# Interface substitutions in a minibinder against a UPF0235 protein

The target was the UPF0235 protein SAMN02745219_00670 from Eubacteriales. The site comprised several β-strands and adjoining loops, where hydrophobic and charged side chains lay close together.

Target sequence: MIFLLEEKGAVVFKVRVQPRAARNELAGVFEDALKVRLTAPPVGGEANEACRDFFARLLGVPRARVEIVTGHAGRNKLVRVQGVSVEKVRSLMSAQR

Starting 92-residue binder: MKFSKLDEEKLESMVKVIKKMLKNGEGKEKARELFEIAEREFGKYKIDFEGIERFLEKQDPDKWVKALLSLMIFMIKGKIEELEEEEKKKKQ

In silico complex, binder last:
Amino acid sequence: MIFLLEEKGAVVFKVRVQPRAARNELAGVFEDALKVRLTAPPVGGEANEACRDFFARLLGVPRARVEIVTGHAGRNKLVRVQGVSVEKVRSLMSAQR
Amino acid sequence: MKFSKLDEEKLESMVKVIKKMLKNGEGKEKARELFEIAEREFGKYKIDFEGIERFLEKQDPDKWVKALLSLMIFMIKGKIEELEEEEKKKKQ
Repeated sequence: MIFLLEEKGAVVFKVRVQPRAARNELAGVFEDALKVRLTAPPVGGEANEACRDFFARLLGVPRARVEIVTGHAGRNKLVRVQGVSVEKVRSLMSAQR
Repeated sequence: MKFSKLDEEKLESMVKVIKKMLKNGEGKEKARELFEIAEREFGKYKIDFEGIERFLEKQDPDKWVKALLSLMIFMIKGKIEELEEEEKKKKQ
């Protein structure tokens, strides 16, 4: 069961980053977090930007609507996306193994 | 530096405090004390606890304490695992 919180027009969820991957992709669920593979290292602005870009593309929203709430310096991040439904984010769980 | 064992003890202490708050229904009013302790004990990991607090201020009280516990544990464990992975590479 994935952690999801709704906040007036936004959804907040946990992301576990697997760093130094071959490509950016969803990688299943780790505990109650979405696991994502990113080519960037887990620390620094590149990883945060890659994470924002990935979810913006995946959820069909502008990058400006994707925010790293906390976890900027670590592999475990709290991500907030404006303009999506809880159901849309839950569908990411269904599309992965 | 034996950060993993000491940090595990600190994390367990915080979980205990949070669980007591859950049982007592005291979550929101005690949150700032918990964030203050977390920043003191885990501040070297540069976790943005203010971001968590700001987000939680907008949530229903019923969900607040569980969300706090879940988020704090998630962020701290993630950083500890990252540092353990770095230490393992140094031993090779």

The binder met this site through helix 3, its flanking loops and helix 4. Each design was made from, and compared with, the parent sequence, meaning the best sequence up to that point. All structures and outcomes were computed, and none was confirmed by experiment. Residues belong to the binder unless assigned to the target.

## Salt bridges and the hydrophobic strand surface

Once K58M+E81K was in the sequence, predicted affinity was lower, and the starting binder remained the parent. Loop residue K58 had formed a salt bridge with target E7, and E81 in helix 4 another with target R16. The design could not be placed reliably on the target. Removing one charge and reversing the other plausibly broke both pairs, although the two effects were not separated.

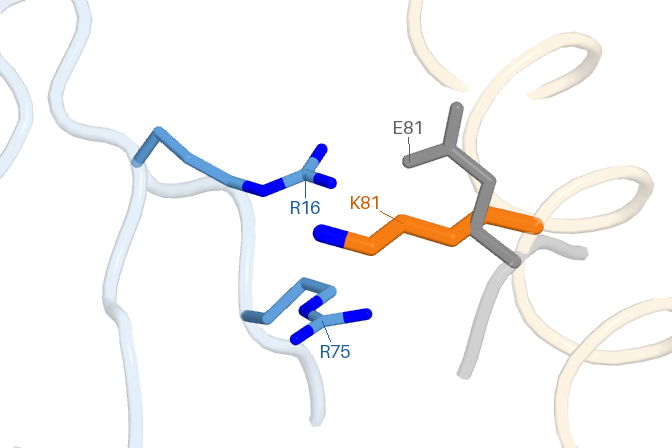
E81K is overlaid on the parent pose, with the old side chain in gray, the new one in orange and target R16 and R75 in blue. Dashes in these pictures mark polar contacts in a single prediction; a bond that most other predictions lack is treated as absent in the text.

The prediction flagged K63V+E82D as probably tighter than the parent sequence, and both helix 4 substitutions were carried forward. V63 packed against target L5, which lysine had only grazed. E82 had made marginal contacts, whereas D82 formed salt bridges with target R16 and R75 and hydrogen-bonded to the latter's backbone. The shorter acid may have positioned its charge better, but either substitution could have supplied the gain.

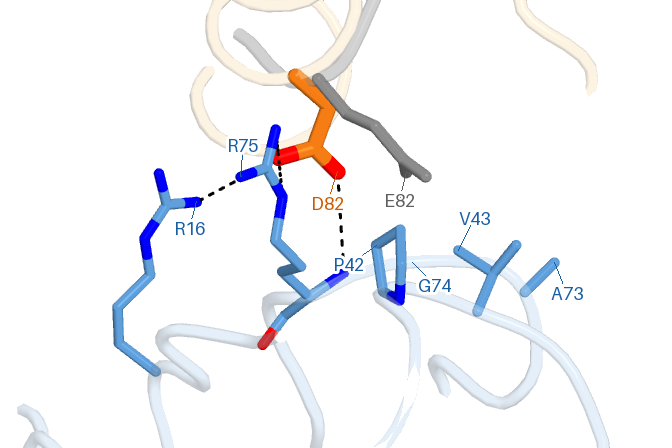
E82D is shown with target R16, V43, A73, G74 and R75.

Following F55I, the binder was predicted to bind more strongly, and this design became the parent. In helix 3, isoleucine kept the ring's contacts with target V12, V69 and L78, although positions 55 and 63 both lost target L5. Nearby, I52 gained packing against target T70, R54 a salt bridge with target E67, and Q59 a hydrogen bond to the backbone of target E6 in place of one to target E7. The smaller side chain may have let the helix settle more favorably on the strands.

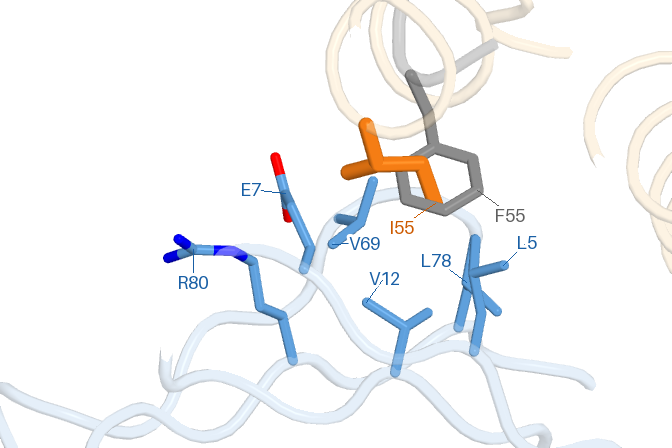
F55I is shown with target L5, V12, V69 and L78.

Once G51E was introduced, modelled affinity fell, and the substitution was discarded. Like glycine, glutamate at this helix 3 position only brushed target V69, and the salt bridge between R54 and target E67 disappeared. The new acid may have competed for R54, one turn away, or its bulk may have shifted the helix.

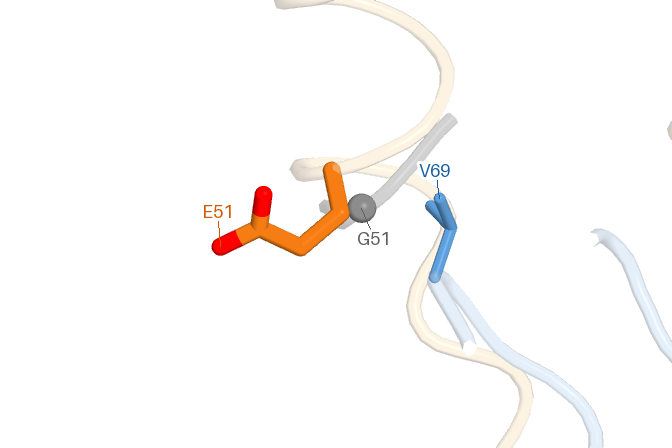
G51E is shown beside target V69.

I47M+L71R was flagged in the prediction as probably far looser than the parent sequence, which was retained. Loop residue I47 had made no stable target contact, whereas L71 in helix 4 had rested against target F3, K14 and L78. No reliable complex emerged. A positive charge on this largely nonpolar patch, beside a lysine, seemed the likelier cause, though it was not tested alone.

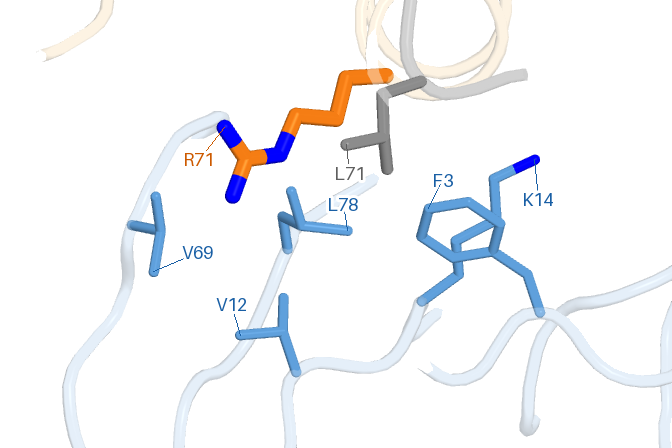
L71R is shown with target F3, V12, K14, V69 and L78.

Following G51D+R54I, the binder was expected to bind more weakly, and neither substitution was kept. D51 merely skimmed target V69 and T70, while I54 gave up the salt bridge to target E67 and found no lasting contact in return. As with G51E, the decline accompanied loss of that ion pair, suggesting that it helped secure helix 3.

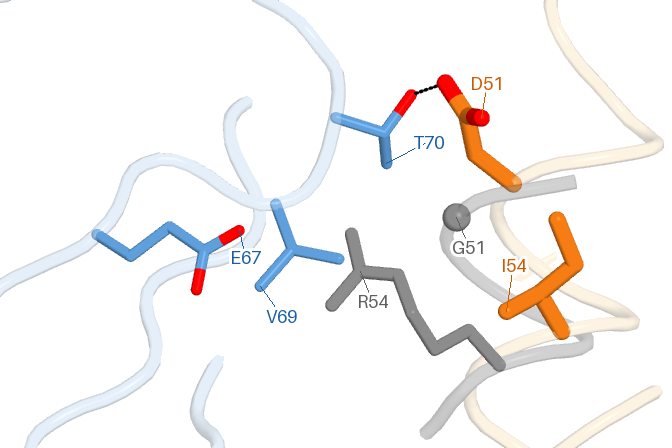
G51D+R54I is shown with target E67, V69 and T70.

## Helix 4 and the adjoining face of helix 3

Once E85Y was in place, predicted affinity was essentially unchanged, and the parent stood. Near the end of helix 4, tyrosine replaced the salt bridge to target R75 with packing against the same residue, while A67 lost contact with target L5. Aromatic rings can lie favorably against arginine, which may have offset the missing charge.

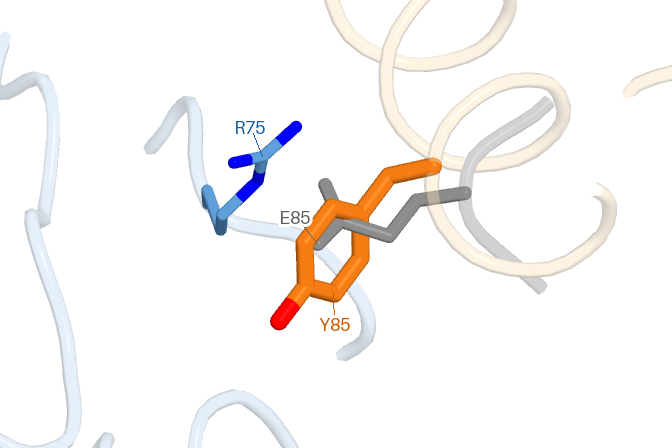
E85Y is shown beside target R75.

The prediction marked E85D as probably indistinguishable from the parent sequence, so E85 stayed. Aspartate preserved the salt bridge with target R75 despite being one methylene shorter. The long, flexible arginine presumably accommodated the difference.

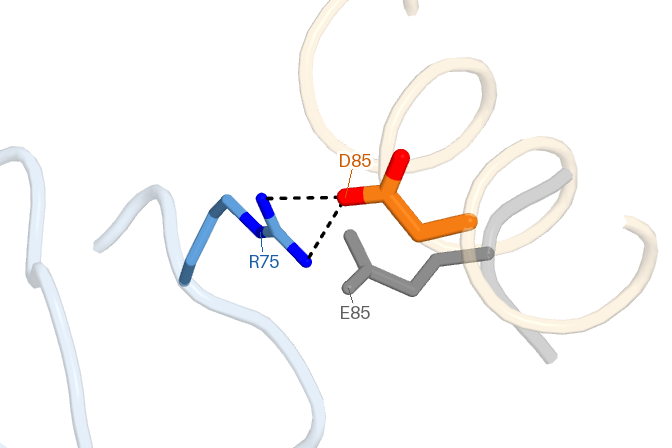
E85D is shown beside target R75.

Following L71I+F74V+M75Q, modelled binding was much weaker, and the design was dropped. In the parent's helix 4, F74 had packed against target K14, A33, N76 and K77, flanked by L71 on target F3, K14 and L78 and by M75 on target T70 and N76. The design had no dependable binding mode. Losing the ring and adding two β-branched residues, which suit helices poorly, may together have disrupted this face.

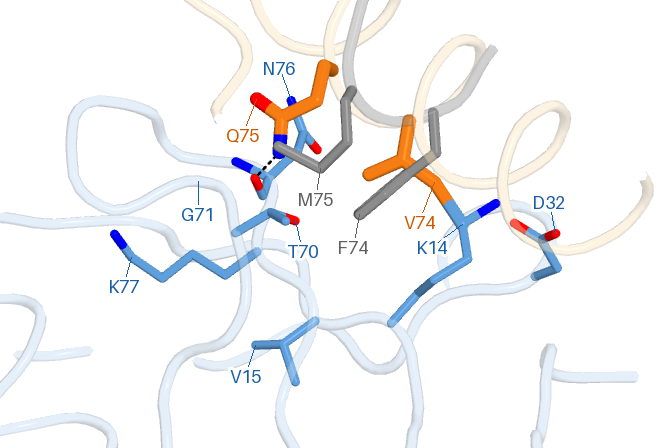
F74V+M75Q is shown with target K14, T70, N76 and K77.

Once I55T+F74W was in the sequence, computed affinity stayed about the same, and the pair was not adopted. Tryptophan kept the contacts of phenylalanine and also reached target V15 and L78. The smaller, more polar T55 held target V12 but lost target V69 and L78. In addition, S70 lost its backbone hydrogen bond to target K14, and K58 approached the like-charged target R80. Gains and losses may have cancelled.

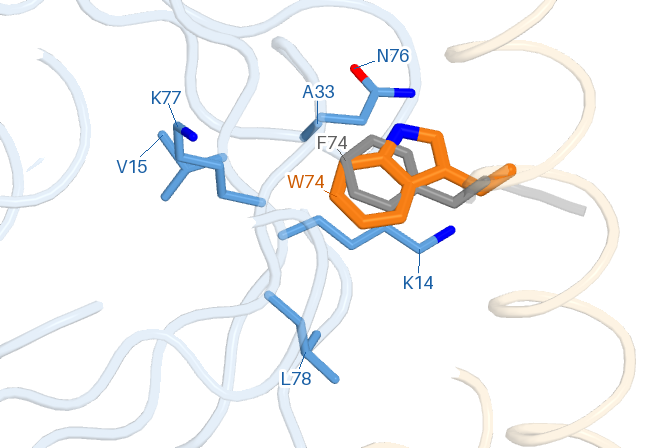
F74W is shown with target K14, V15, A33, N76, K77 and L78.

I55V+A67G+F74R was flagged by the calculation as probably much looser than the parent sequence and was set aside. No trustworthy placement was obtained. The substitutions trimmed the helix 3 side chain on target V12, V69 and L78, removed a helix 4 methyl group from target F3 and L5, and put arginine where a ring had lain against target K14 and K77. Reduced packing and charge repulsion could both have contributed.

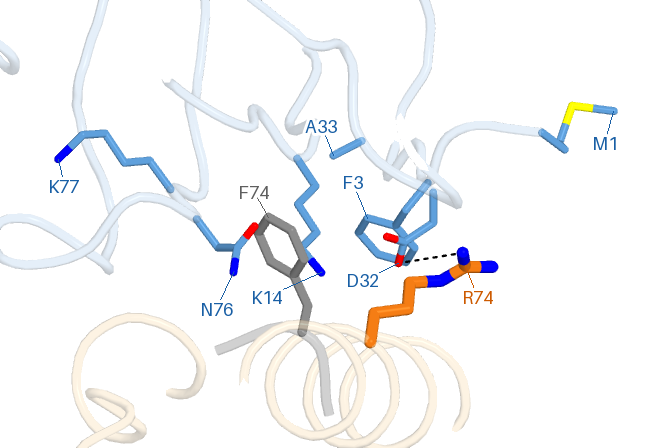
F74R is shown with target K14, A33, N76 and K77.

Following G51L+M75Y, the binder was predicted to bind far more weakly, leaving the parent in place. G51 had sat at the margin of target V69, and M75 had lain against target T70 and N76. Both replacements were bulkier and might have crowded the strands, but the modelled complex was too uncertain to show this.

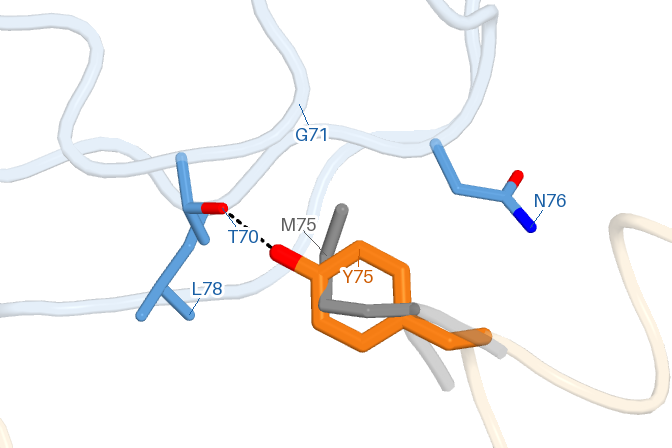
M75Y is shown with target T70, G71, N76 and L78.

Once I55F+E81P was introduced, predicted affinity was far lower, and the design was rejected. It gave no reliable complex. Restoring F55 over target V12, V69 and L78 recreated an earlier parent that had docked there, so E81P was the likely cause of the lost placement. Proline could not maintain the salt bridge with target R16 and, lacking an amide hydrogen, may have distorted helix 4.

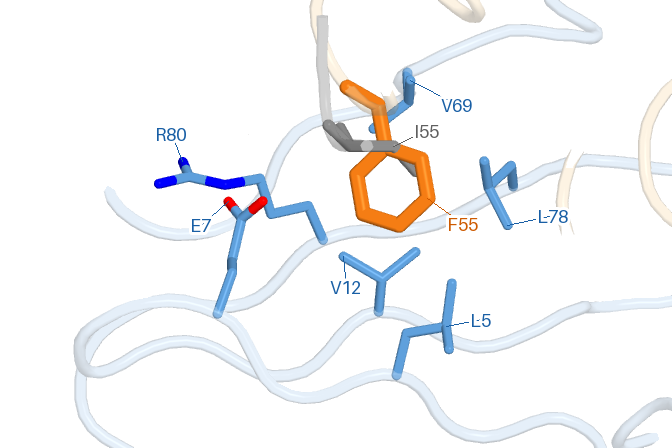
I55F is shown with target L5, V12, V69 and L78.

The prediction flagged I55L+L71M+D82N as probably looser than the parent sequence, which was kept. L55 only grazed target E7 and V69, M71 retained target L78 but lost target F3 and K14, and neutral N82 gave up the salt bridge and backbone hydrogen bond to target R75. Q59 also lost its bond to target E6. Each substitution was chemically conservative, yet contacts thinned at every changed position.

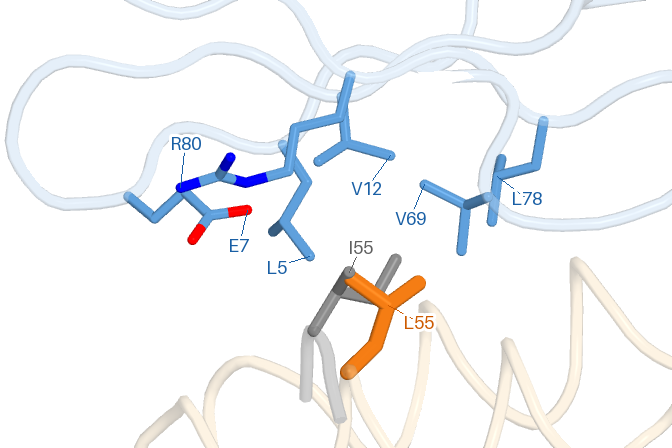
I55L is shown with target E7, V12, V69 and L78.

Following I52D+S70V, computed binding was much weaker, and neither substitution was retained. I52 in helix 3 had packed against target T70, while S70 in helix 4 had touched target F3 and hydrogen-bonded to target K14. The new contacts could not be assigned with confidence. Charging a packing residue and replacing a small hydroxyl side chain with a branched hydrocarbon were both plausible penalties.

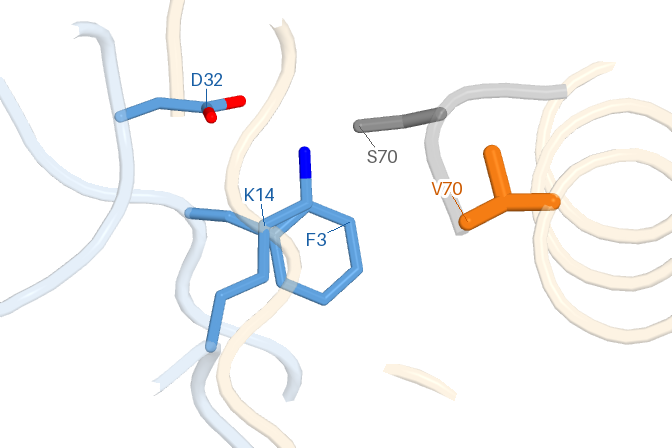
S70V is overlaid on the parent pose with target F3, K14 and D32.

## The target's 70–78 segment and neighboring strands

Once F74W+M75Q was in the sequence, predicted affinity was higher, and this design became the parent. W74 gained target V15 and L78 while releasing target A33. Q75 still packed against target T70 and now hydrogen-bonded to the backbone of target N76. K79 bonded to the backbone of target A73, although E85 lost its salt bridge and S70 its backbone bond. Comparison with I55T+F74W suggested that the larger ring helped when I55 was preserved, that Q75 contributed, or both.

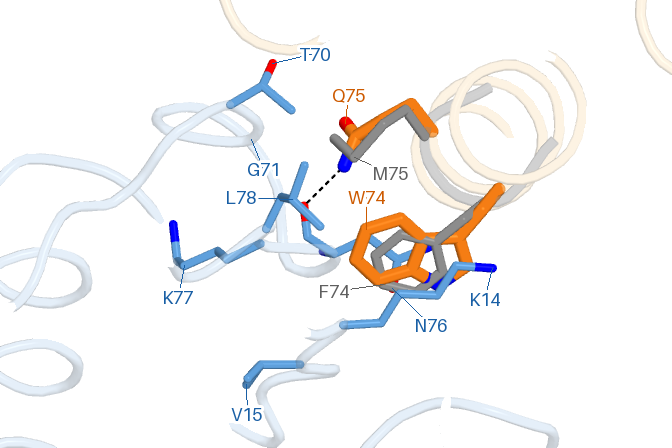
F74W+M75Q is shown with target K14, V15, T70, N76, K77 and L78.

K58R+D60S+G78E was flagged in the prediction as probably tighter than the parent sequence, and all three were carried forward. In helix 4, G78 had scarcely reached target R16 and N76. E78 packed along target G74, R75 and N76 and hydrogen-bonded to the backbone of the last two. D48 gained contacts with target T70 and G71, while Q75 and K79 lost theirs. Neither loop position, 58 or 60, had held a stable contact in the parent. S60 still made none, and R58 lay against the like-charged target K8. E78 thus offered the readiest explanation, although it was not isolated.

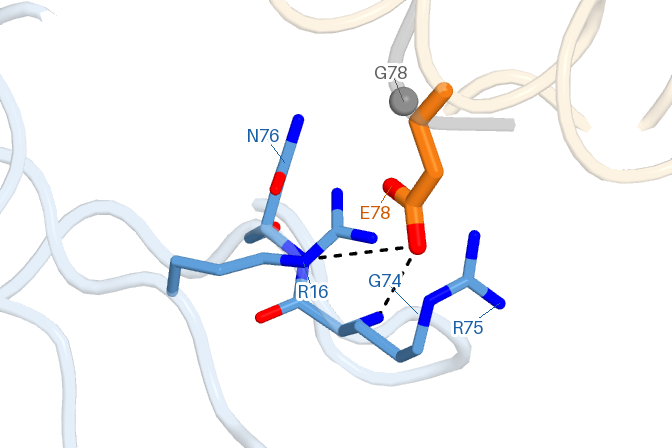
G78E is shown with target R16, G74, R75 and N76.

Following G51R+I52S+I55L, the binder was expected to bind far more weakly, and the parent was retained. G51 and I52 had lightly touched the target around V69, and I55 had covered target V12, V69 and L78. No convincing complex was obtained. Added bulk at 51, lost hydrophobicity at 52 and altered branching at 55 may have jointly unseated helix 3.

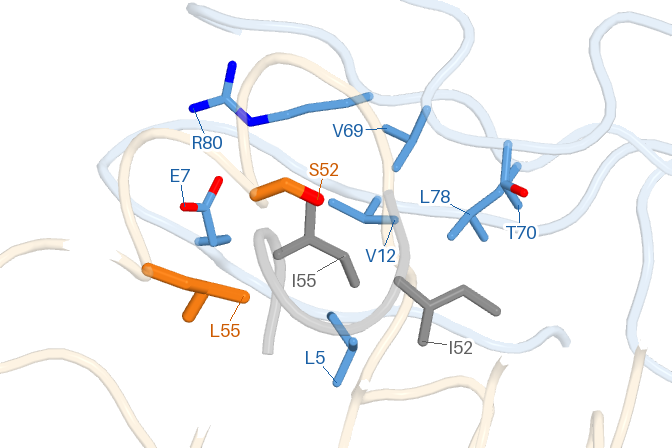
I52S+I55L is overlaid on the parent pose with target V12, V69, T70 and L78.

## The complete interface

The best design carried F55I+K58R+D60S+K63V+F74W+M75Q+G78E+E82D. Its interface was modelled with confidence, and its predicted binding was far stronger than that of the starting binder.

Final sequence: MKFSKLDEEKLESMVKVIKKMLKNGEGKEKARELFEIAEREFGKYKIDFEGIERILERQSPDVWVKALLSLMIWQIKEKIEDLEEEEKKKKQ

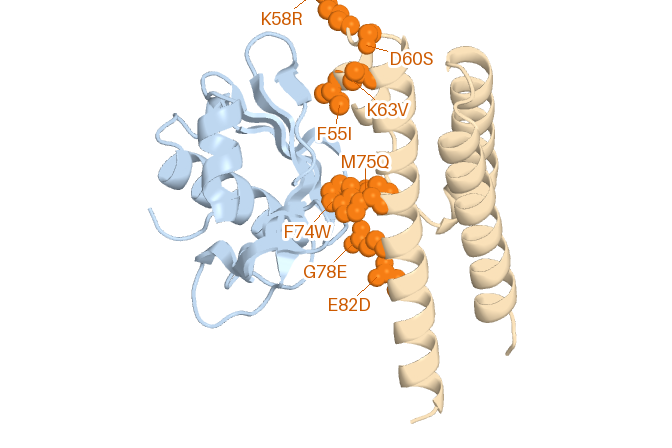
The final complex is shown with the target in pale blue, the binder in pale orange and side chains that differ from the start as orange spheres.

The predictions favored a closely fitted hydrophobic center: β-branched I55 on target V12, V69 and L78, small A67 on target F3 and L5, and L71 on target F3, K14 and L78. Position 74 suited a large aromatic side chain, with tryptophan spanning target K14, V15 and N76 to L78.

Around this center, they favored acids at 78, 81 and 82, facing target R16 and R75 and the nearby backbone, together with R54 opposite target E67. D48, Q59 and S70 supplied hydrogen bonds to target T70, E6 and K14, respectively. Position 85 tolerated either acid or tyrosine.

The predictions disfavored every design that replaced G51, as well as those with arginine at 71 or 74, valine at 70 or 74, leucine at 55, a polar residue at 52, or lysine or proline at 81. Most of these substitutions came in combination with others, so the evidence against each one individually remained provisional.